Interviewer: The target is a DUF1822 family protein from Cyanophyceae, with this sequence: MLKSTINPTWEKLDKLSIASLESIGREHLQYSNFTIFCYWDEQDNFYEEVIFKQPLSVELSSYALGKNLQENPAEYWIELKYLLKNNLSVESETKICPDNPIGEMTLILDANFNFIDENWSLDIDSPFITAKLEKEEGID

The starting design is a 93-residue minibinder: DDDDDKKKDKKKKKELIKMLKIIKKFLEELNDIMKEDEDDPFREFFLKYLVRQIKKLLERVFKFLKDFGDDEDVEEDRKLFEELIKEFQKLIQ

In silico complex, binder last:
Amino acid sequence: MLKSTINPTWEKLDKLSIASLESIGREHLQYSNFTIFCYWDEQDNFYEEVIFKQPLSVELSSYALGKNLQENPAEYWIELKYLLKNNLSVESETKICPDNPIGEMTLILDANFNFIDENWSLDIDSPFITAKLEKEEGID
Amino acid sequence: DDDDDKKKDKKKKKELIKMLKIIKKFLEELNDIMKEDEDDPFREFFLKYLVRQIKKLLERVFKFLKDFGDDEDVEEDRKLFEELIKEFQKLIQ
């Protein structure tokens, strides 16, 4: 593979601070009002709506560059992965601070940082989200 | 046996109805934001976001409807799906 030339898209990505990349994730969540529609969990349970409780911490865990060979010319896309955590800093709690994420958000952006797609992997049983499960026939 | 399959079919049909309602909501939001006259980064993001979400849901609904074949119980849902596709295509032209 090529190893002598730095990819311009990679250079743009590396020039951004971690804080700037984390702001992209926070802004996306703000724009989507901290809500996911139509989520299927690992057990194929359907949730019409999943809402993240505040405060929510968005921490960058990785970034990558992909190459879409189905386009001519080939186009690059940016992958940003974020760990989502509840940021309750209750000073008196003894076991508050394990880094137990609520889930992961993956953003896919084009080379100009425009939105292409989002993907989620959530701990649906987390007390820090509200998941609207399809009701059974009985009413409660 | 057959009772379990019937219960799964009923659950799947409820999911289908919910997806169709959400697609309709997203189409209304897409139509509304396309009428806005501002050069706004939120508008550009939200347009792309809504288009992507509608495409994902339409693909999922298409797959659901294939699984039911010519089932009379979903005929009205199939008609709504076709109408929503036409509406979506009109909006993104």

How does it sit on the target?

Designer: The structures and binding effects are a model's predictions, plausible guesses rather than measurements. Two binder helices form the interface. On helix 1, Glu15, Lys18, Met19, Ile22 and Phe26 cover a patch made of the target's Phe37, Cys38, Trp40, Phe46 and Glu48. On helix 2, Phe42, Phe45 and Tyr49 meet the target's His28, Tyr31 and Phe115. Further along, the binder's Arg52, Gln53 and Lys56 face the acidic target pair Asp117 and Glu118, and its Arg60 rests on target Trp40.

Interviewer: With that as the template, what does the binder mutation Arg52→Gln do?

Designer: Predicted binding is reduced. Arg52, on helix 2, forms a salt bridge with target Asp117. Glutamine still lies against that aspartate and also touches target Phe115, but it has no charge to offer. The lost bridge probably outweighs the contacts gained here and elsewhere, and arginine stays.

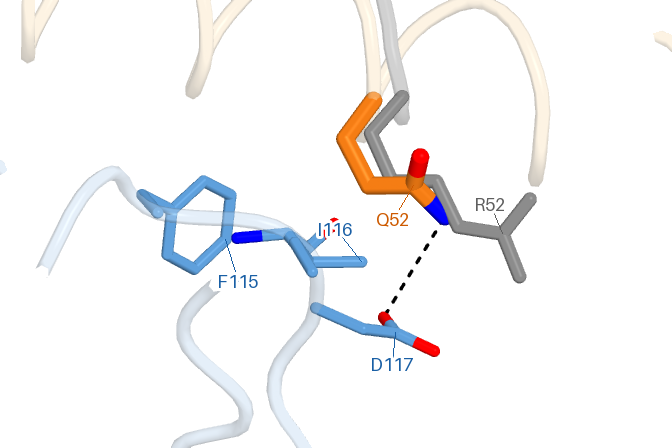
Arg52→Gln beside target Phe115 and Asp117, with the old side chain gray, the new one orange and target residues blue. The close-ups each come from a single predicted structure, whose polar contacts are dashed; some don't hold up in repeat predictions, and the text doesn't count them.

Interviewer: What about Glu15→Arg, on helix 1?

Designer: It is predicted to weaken binding. Glutamate rests against target Phe46. Arginine keeps that contact, adding a hydrogen bond to the backbone of target Asp44 and a salt bridge with target Glu134. These apparent gains don't explain the result, and the mutation is dropped.

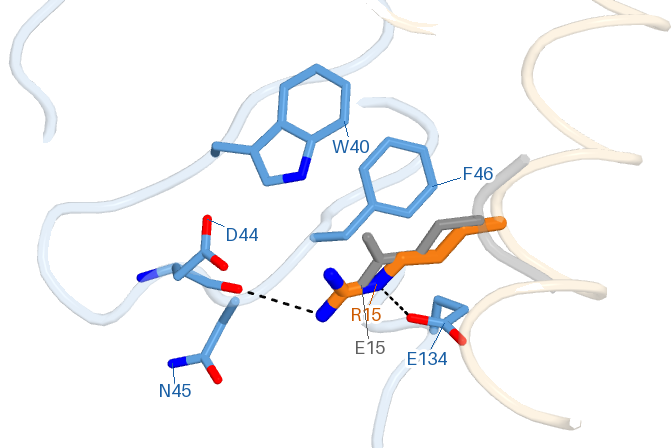
Glu15→Arg with target Trp40, Asp44, Phe46 and Glu134.

Interviewer: How does Arg60→Lys fare?

Designer: The modelled interaction gets weaker, so the template stands. Either side chain reaches from helix 2 to target Trp40, and the variant even gains hydrogen bonds on helix 1. Since the charge is the same, shape may matter: arginine's flat guanidinium group could suit an indole ring better than lysine's compact tip.

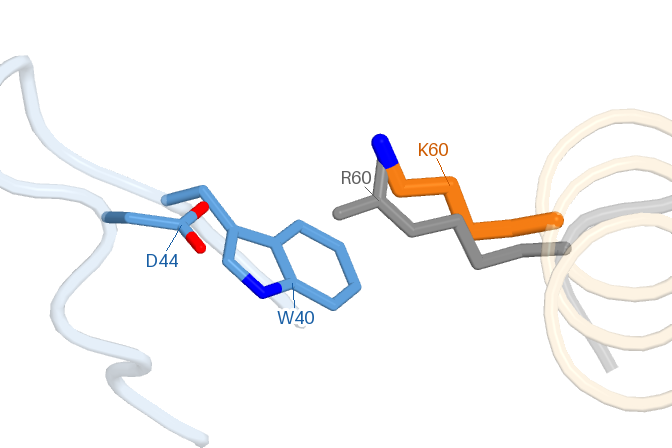
Arg60→Lys near target Trp40 and Asp44.

Interviewer: And Arg60→Leu at the same position?

Designer: Predicted binding is greatly reduced, and the binder can no longer be placed reliably on the target. There are no new contacts to interpret, but greasiness alone seems a poor substitute for a long, charged arginine against target Trp40. Arg60 remains.

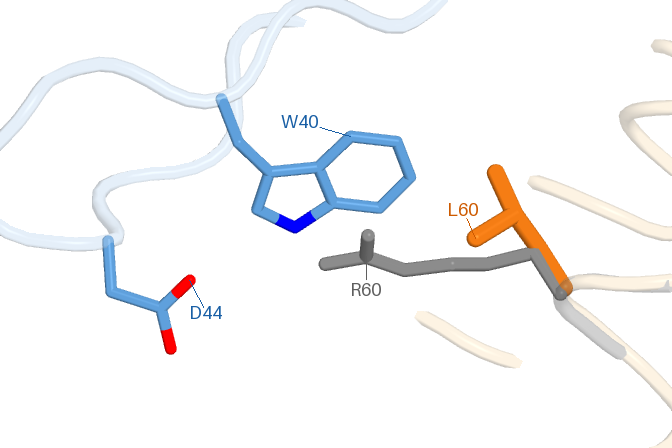
Arg60→Leu laid onto the template's pose, with target Trp40 and Asp44.

Interviewer: The next round pairs Lys14→Arg + Ile22→Tyr. What happens?

Designer: Predicted binding is improved, and this becomes the template. Both positions are on helix 1. Where Ile22 touched only target Cys38, tyrosine spans the target's Phe37, Cys38 and Glu48 and hydrogen-bonds to that glutamate. Binder Lys21 gains a salt bridge to it too. A ring tipped with a hydroxyl plausibly suits this boundary between nonpolar and acidic surface. Arg14 only grazes target Glu134, which the lysine lay against, though this round alone cannot divide the credit.

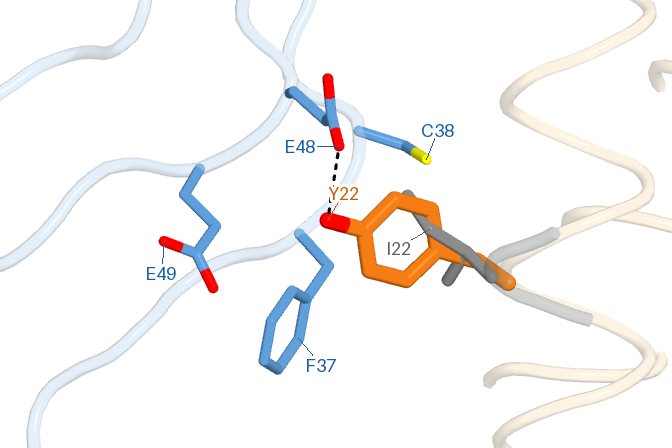
Ile22→Tyr among target Phe37, Cys38 and Glu48.

Interviewer: What comes of Glu15→Lys + Arg60→His?

Designer: The modelled interaction gets much weaker, with no dependable bound arrangement, and neither mutation is kept. The pair reverses a charge beside target Phe46 and shortens the side chain meeting target Trp40. Other substitutions at both positions were already unfavorable, so either could be responsible.

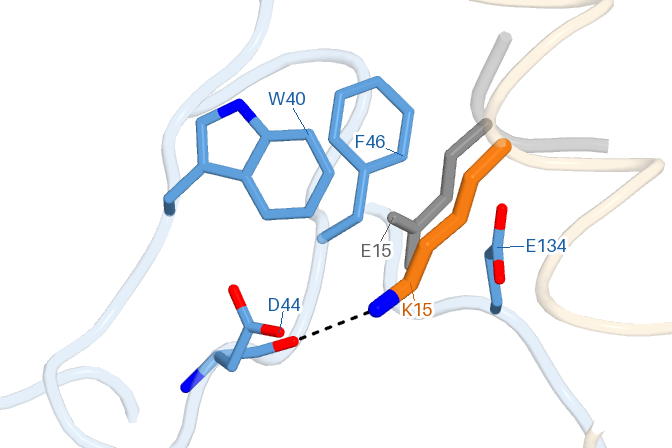
Glu15→Lys with target Trp40, Asp44, Phe46 and Glu134.

Interviewer: What does Phe42→Ala do?

Designer: It is predicted to weaken binding. This position, early in helix 2, touches target Tyr31 with either residue. A methyl group presumably covers much less of the tyrosine than a phenyl ring does, and the template keeps phenylalanine.

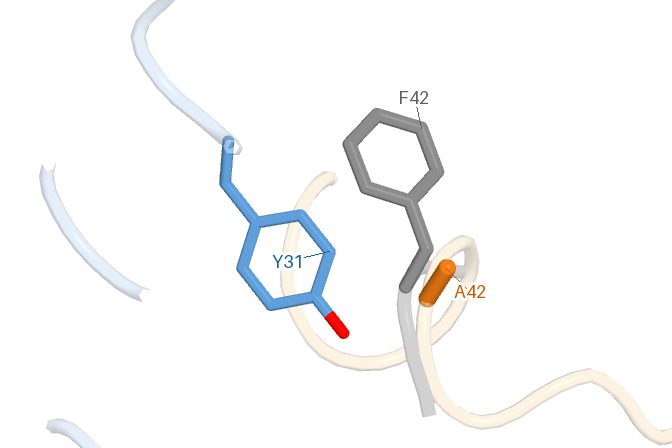
Phe42→Ala next to target Tyr31.

Interviewer: And Tyr49→Leu, further along that helix?

Designer: Predicted binding is reduced, so tyrosine stays. Leucine preserves the contact with target Phe115, but binder Lys21 loses its salt bridge to target Glu48, and binder Gln53 its hydrogen bond to target Glu118. Binder Glu15 also comes close to the like-charged target Glu134. The ring may help seat the binder so that distant polar groups line up.

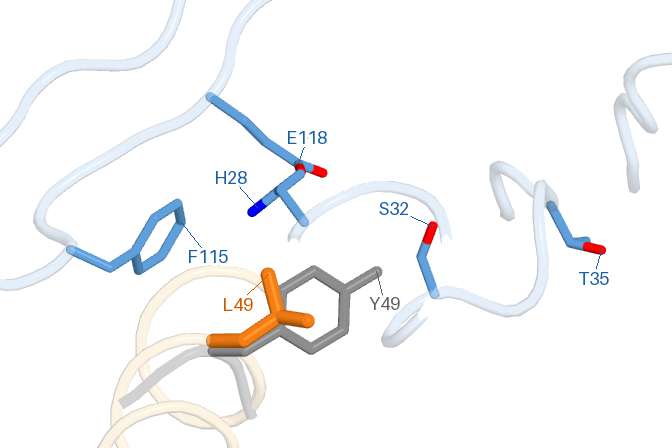
Tyr49→Leu with target His28, Ser32, Phe115 and Glu118.

Interviewer: How about Pro41→Tyr + Lys48→Tyr?

Designer: Together they are predicted to weaken binding sharply, and both are discarded. In the template's helix 2, Pro41 has no lasting target contact and Lys48 just brushes the target's Asn114 and Phe115. The variant has no trustworthy placement. Such light contacts don't explain the loss, though added bulk or an altered helix start might.

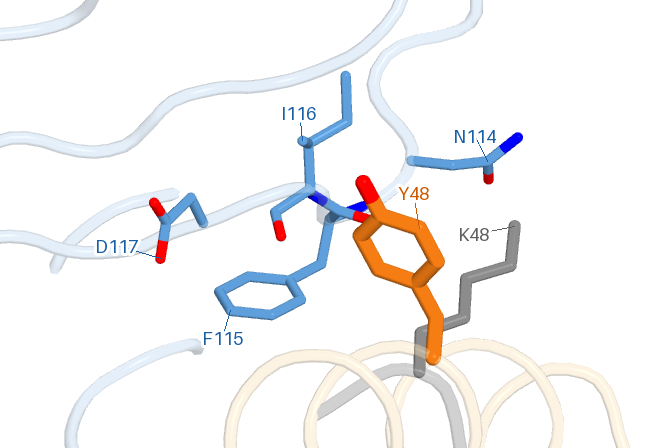
Lys48→Tyr laid onto the template's pose, near target Asn114 and Phe115.

Interviewer: What is the outcome of Phe26→Val + Lys56→His?

Designer: Predicted binding is greatly reduced, and how the binder would dock becomes uncertain. Phe26, on helix 1, lay against target Phe37. Lys56, on helix 2, made a salt bridge with target Asp117 and a hydrogen bond to the backbone of target Glu118. Valine is smaller, and histidine is shorter and mostly neutral, so either site may suffer. The template is retained.

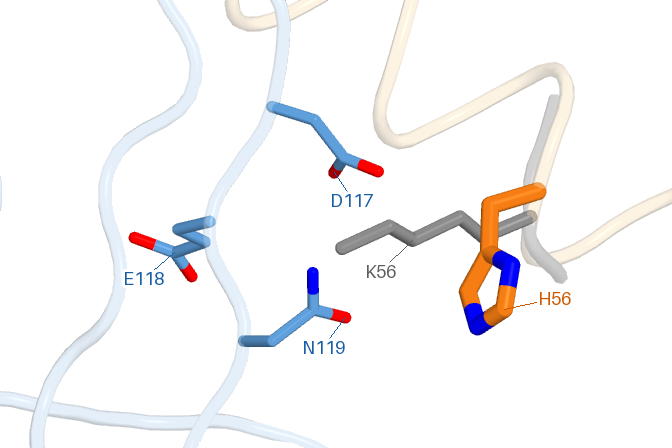
Lys56→His laid onto the template's pose, by target Asp117 and Glu118.

Interviewer: Arg14→Lys restores a starting residue. What follows?

Designer: Predicted binding is essentially unchanged. Arginine's glancing touch on target Glu134 gives way to no consistent contact. This variant carries Tyr22 without its partner mutation, which suggests that the tyrosine supplied the earlier gain. The template continues with Arg14.

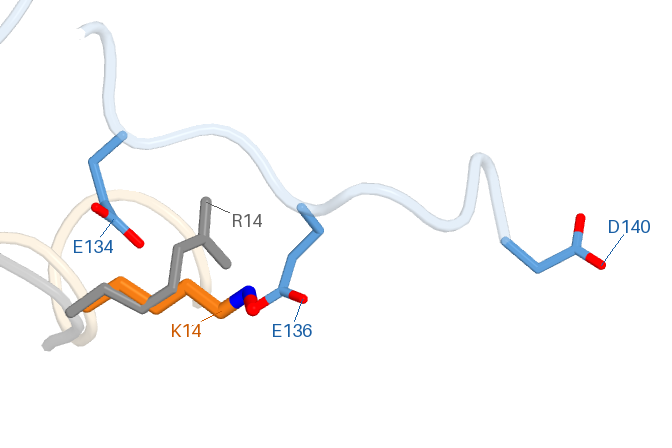
Arg14→Lys with target Glu134, Glu136 and Asp140.

Interviewer: What about Phe42→Met + Arg52→Leu?

Designer: The modelled interaction gets weaker, and the pair is set aside. Methionine still meets target Tyr31, leucine still meets the target's Phe115 and Asp117, and binder Tyr49 picks up target Ser32. However, an aromatic ring and the salt bridge to target Asp117 are gone. Both losses echo earlier rounds, and either may contribute.

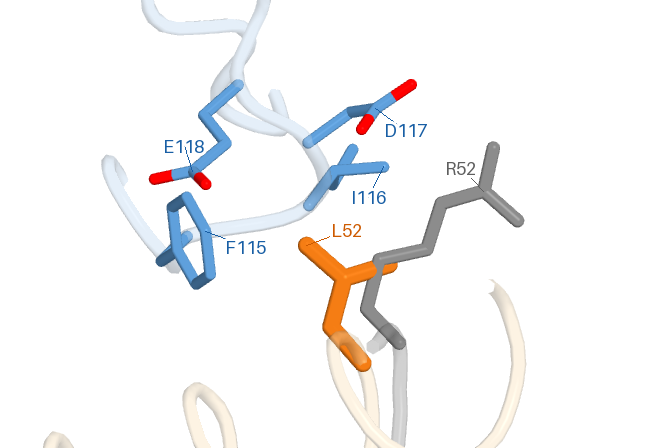
Arg52→Leu beside target Phe115, Asp117 and Glu118.

Interviewer: And Lys66→Gln?

Designer: It leaves predicted binding about the same. Neither residue at this helix 2 position engages the target steadily, which is probably why the charge matters little. The mutation isn't carried forward.

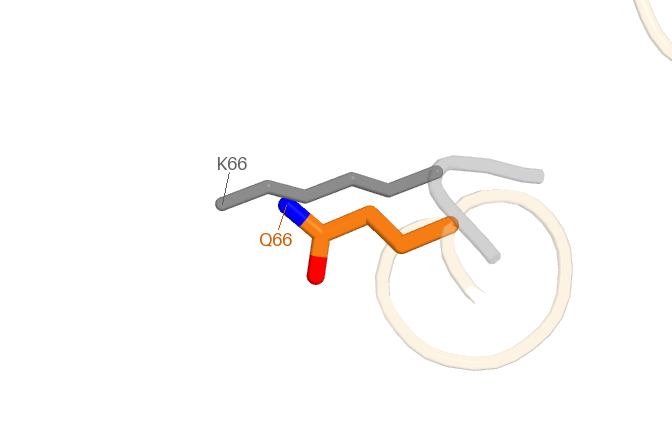
Lys66→Gln, with no target residue near enough to draw.

Interviewer: What does Phe26→Ser do?

Designer: This mutation is predicted to weaken binding severely, and it is rejected. A small polar group replaces the helix 1 ring that met target Phe37, and no convincing bound position emerges. Because it is the sole change, it points to that aromatic contact as an anchor. Losing the ring could also account for the Phe26→Val + Lys56→His result, without clearing the histidine.

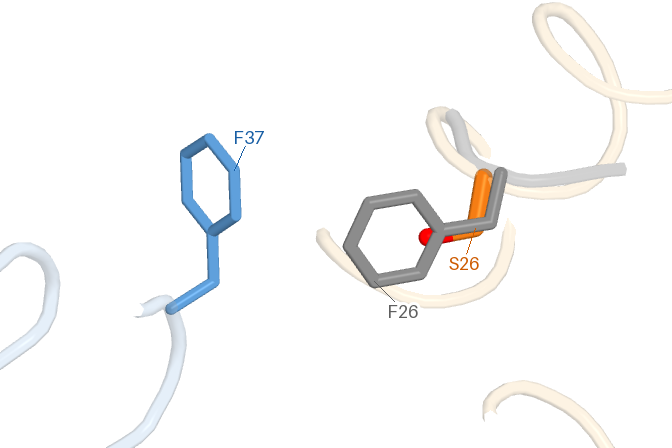
Phe26→Ser laid onto the template's pose, opposite target Phe37.

Interviewer: How does Phe45→Trp turn out?

Designer: The modelled interaction gets stronger, making this the new template. Phe45, on helix 2, sat among the target's His28, Tyr31 and Phe115. Tryptophan keeps those neighbors, extends to target Ser32 and forms a hydrogen bond with target His28. The larger ring probably fills this aromatic site more fully, while bringing an NH donor that phenylalanine lacks.

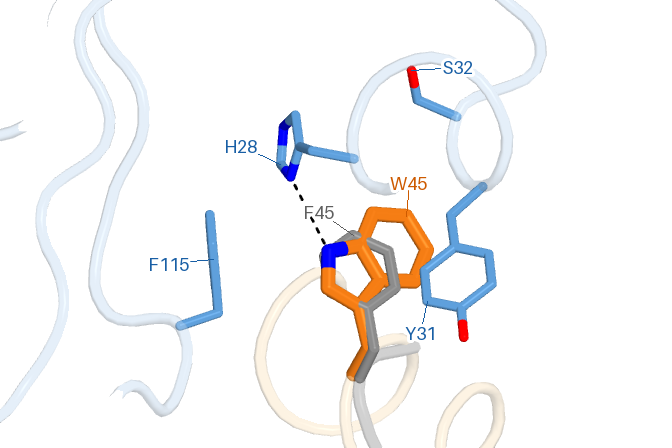
Phe45→Trp among target His28, Tyr31, Ser32 and Phe115.

Interviewer: What about Lys10→Arg, on helix 1?

Designer: Predicted binding hardly changes. Lysine only skims target Asp140, and arginine finds no regular partner. The position seems peripheral, and the template keeps lysine.

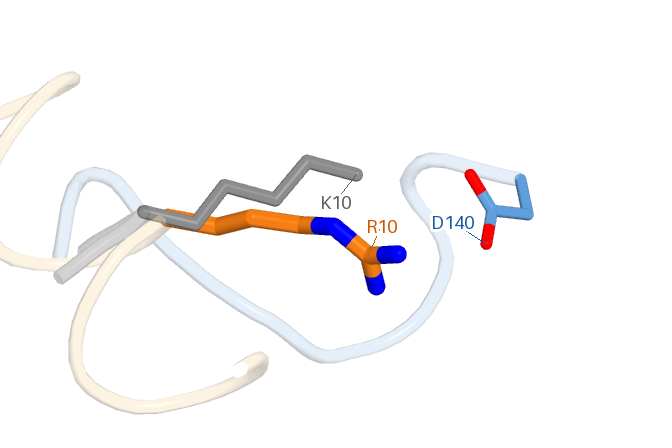
Lys10→Arg near target Asp140.

Interviewer: What happens with Lys18→Ala + Tyr22→Glu?

Designer: Predicted binding is greatly reduced, so neither is adopted. Lys18 lay against the target's Phe46 and Glu48, forming a salt bridge with the same glutamate that binder Tyr22 hydrogen-bonded to. Neither replacement holds a contact, the binder shifts, and its Trp45 parts from target Ser32. Lost packing and a negative charge introduced near target Glu48 are likely causes, but the mutations' shares can't be separated.

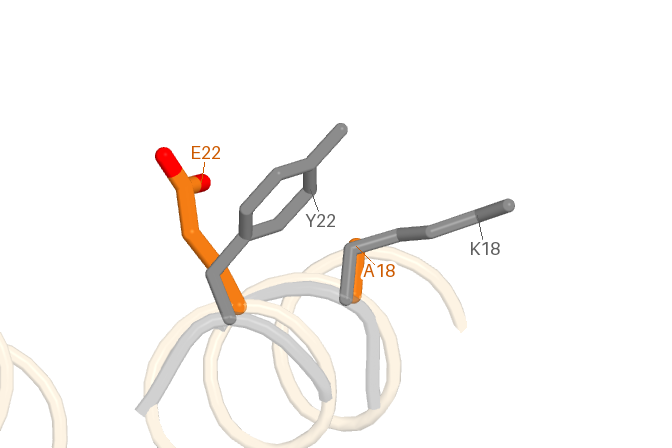
Lys18→Ala + Tyr22→Glu, with the old binder laid onto the new pose and no target residue close enough to draw.

Interviewer: And Lys86→Arg?

Designer: The modelled interaction is about as strong as before. Position 86 is on helix 3, where neither residue keeps contact with the target. A salt bridge appears between binder Lys12 and target Asp44 without evident benefit, and the template stays as it is.

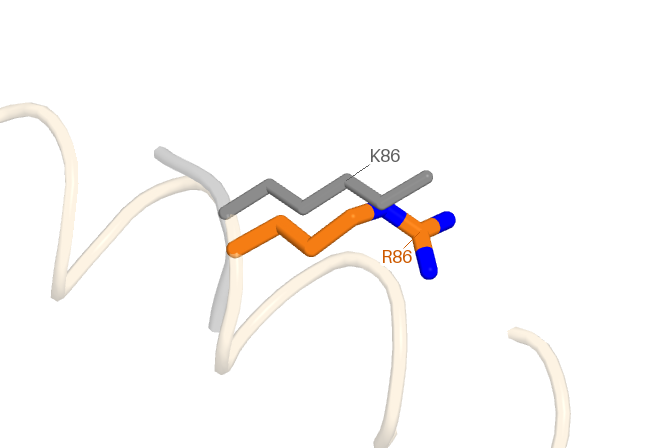
Lys86→Arg, with no target residue within drawing range.

Interviewer: Which design is best overall?

Designer: The one carrying Lys14→Arg + Ile22→Tyr + Phe45→Trp. Its predicted binding is greatly improved over the start, and its interface is modelled with confidence. In that model binder Arg14 forms a salt bridge with target Glu134, although restoring lysine made little difference.

Its sequence is: DDDDDKKKDKKKKRELIKMLKYIKKFLEELNDIMKEDEDDPFREWFLKYLVRQIKKLLERVFKFLKDFGDDEDVEEDRKLFEELIKEFQKLIQ

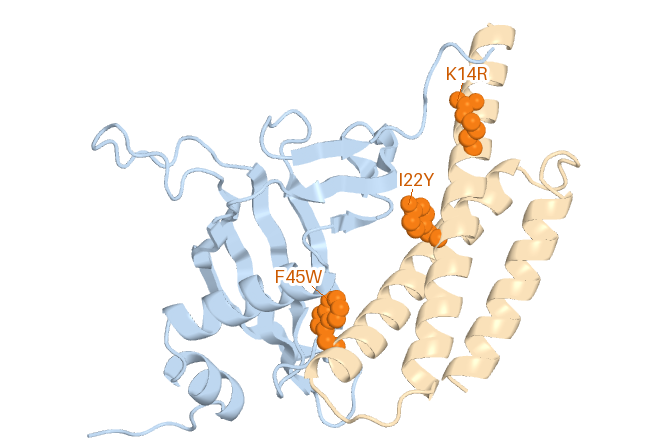
The whole final complex, with the target pale blue, the binder pale orange and side chains that differ from the start as orange spheres.

Interviewer: So what does this target want from a binder?

Designer: The predictions favor aromatic side chains on both contacting helices, especially rings that can also hydrogen-bond: binder Tyr22 reaching target Glu48, and binder Trp45 reaching target His28. They strongly favor keeping Phe26 against target Phe37, and also prefer Phe42 on target Tyr31 and Tyr49 on target Phe115.

Around those rings they favor particular positive residues, with Arg52 paired to target Asp117 and Arg60 on target Trp40, where even lysine falls short. The binder's Lys18 and Lys56 also meet acidic partners and look worth keeping, though each was changed only in a pair.

They argue against shrinking the interface rings, removing those positive charges, making binder position 15 positive, or putting tyrosines at both 41 and 48. Mild substitutions at binder positions 10, 14, 66 and 86 make little predicted difference.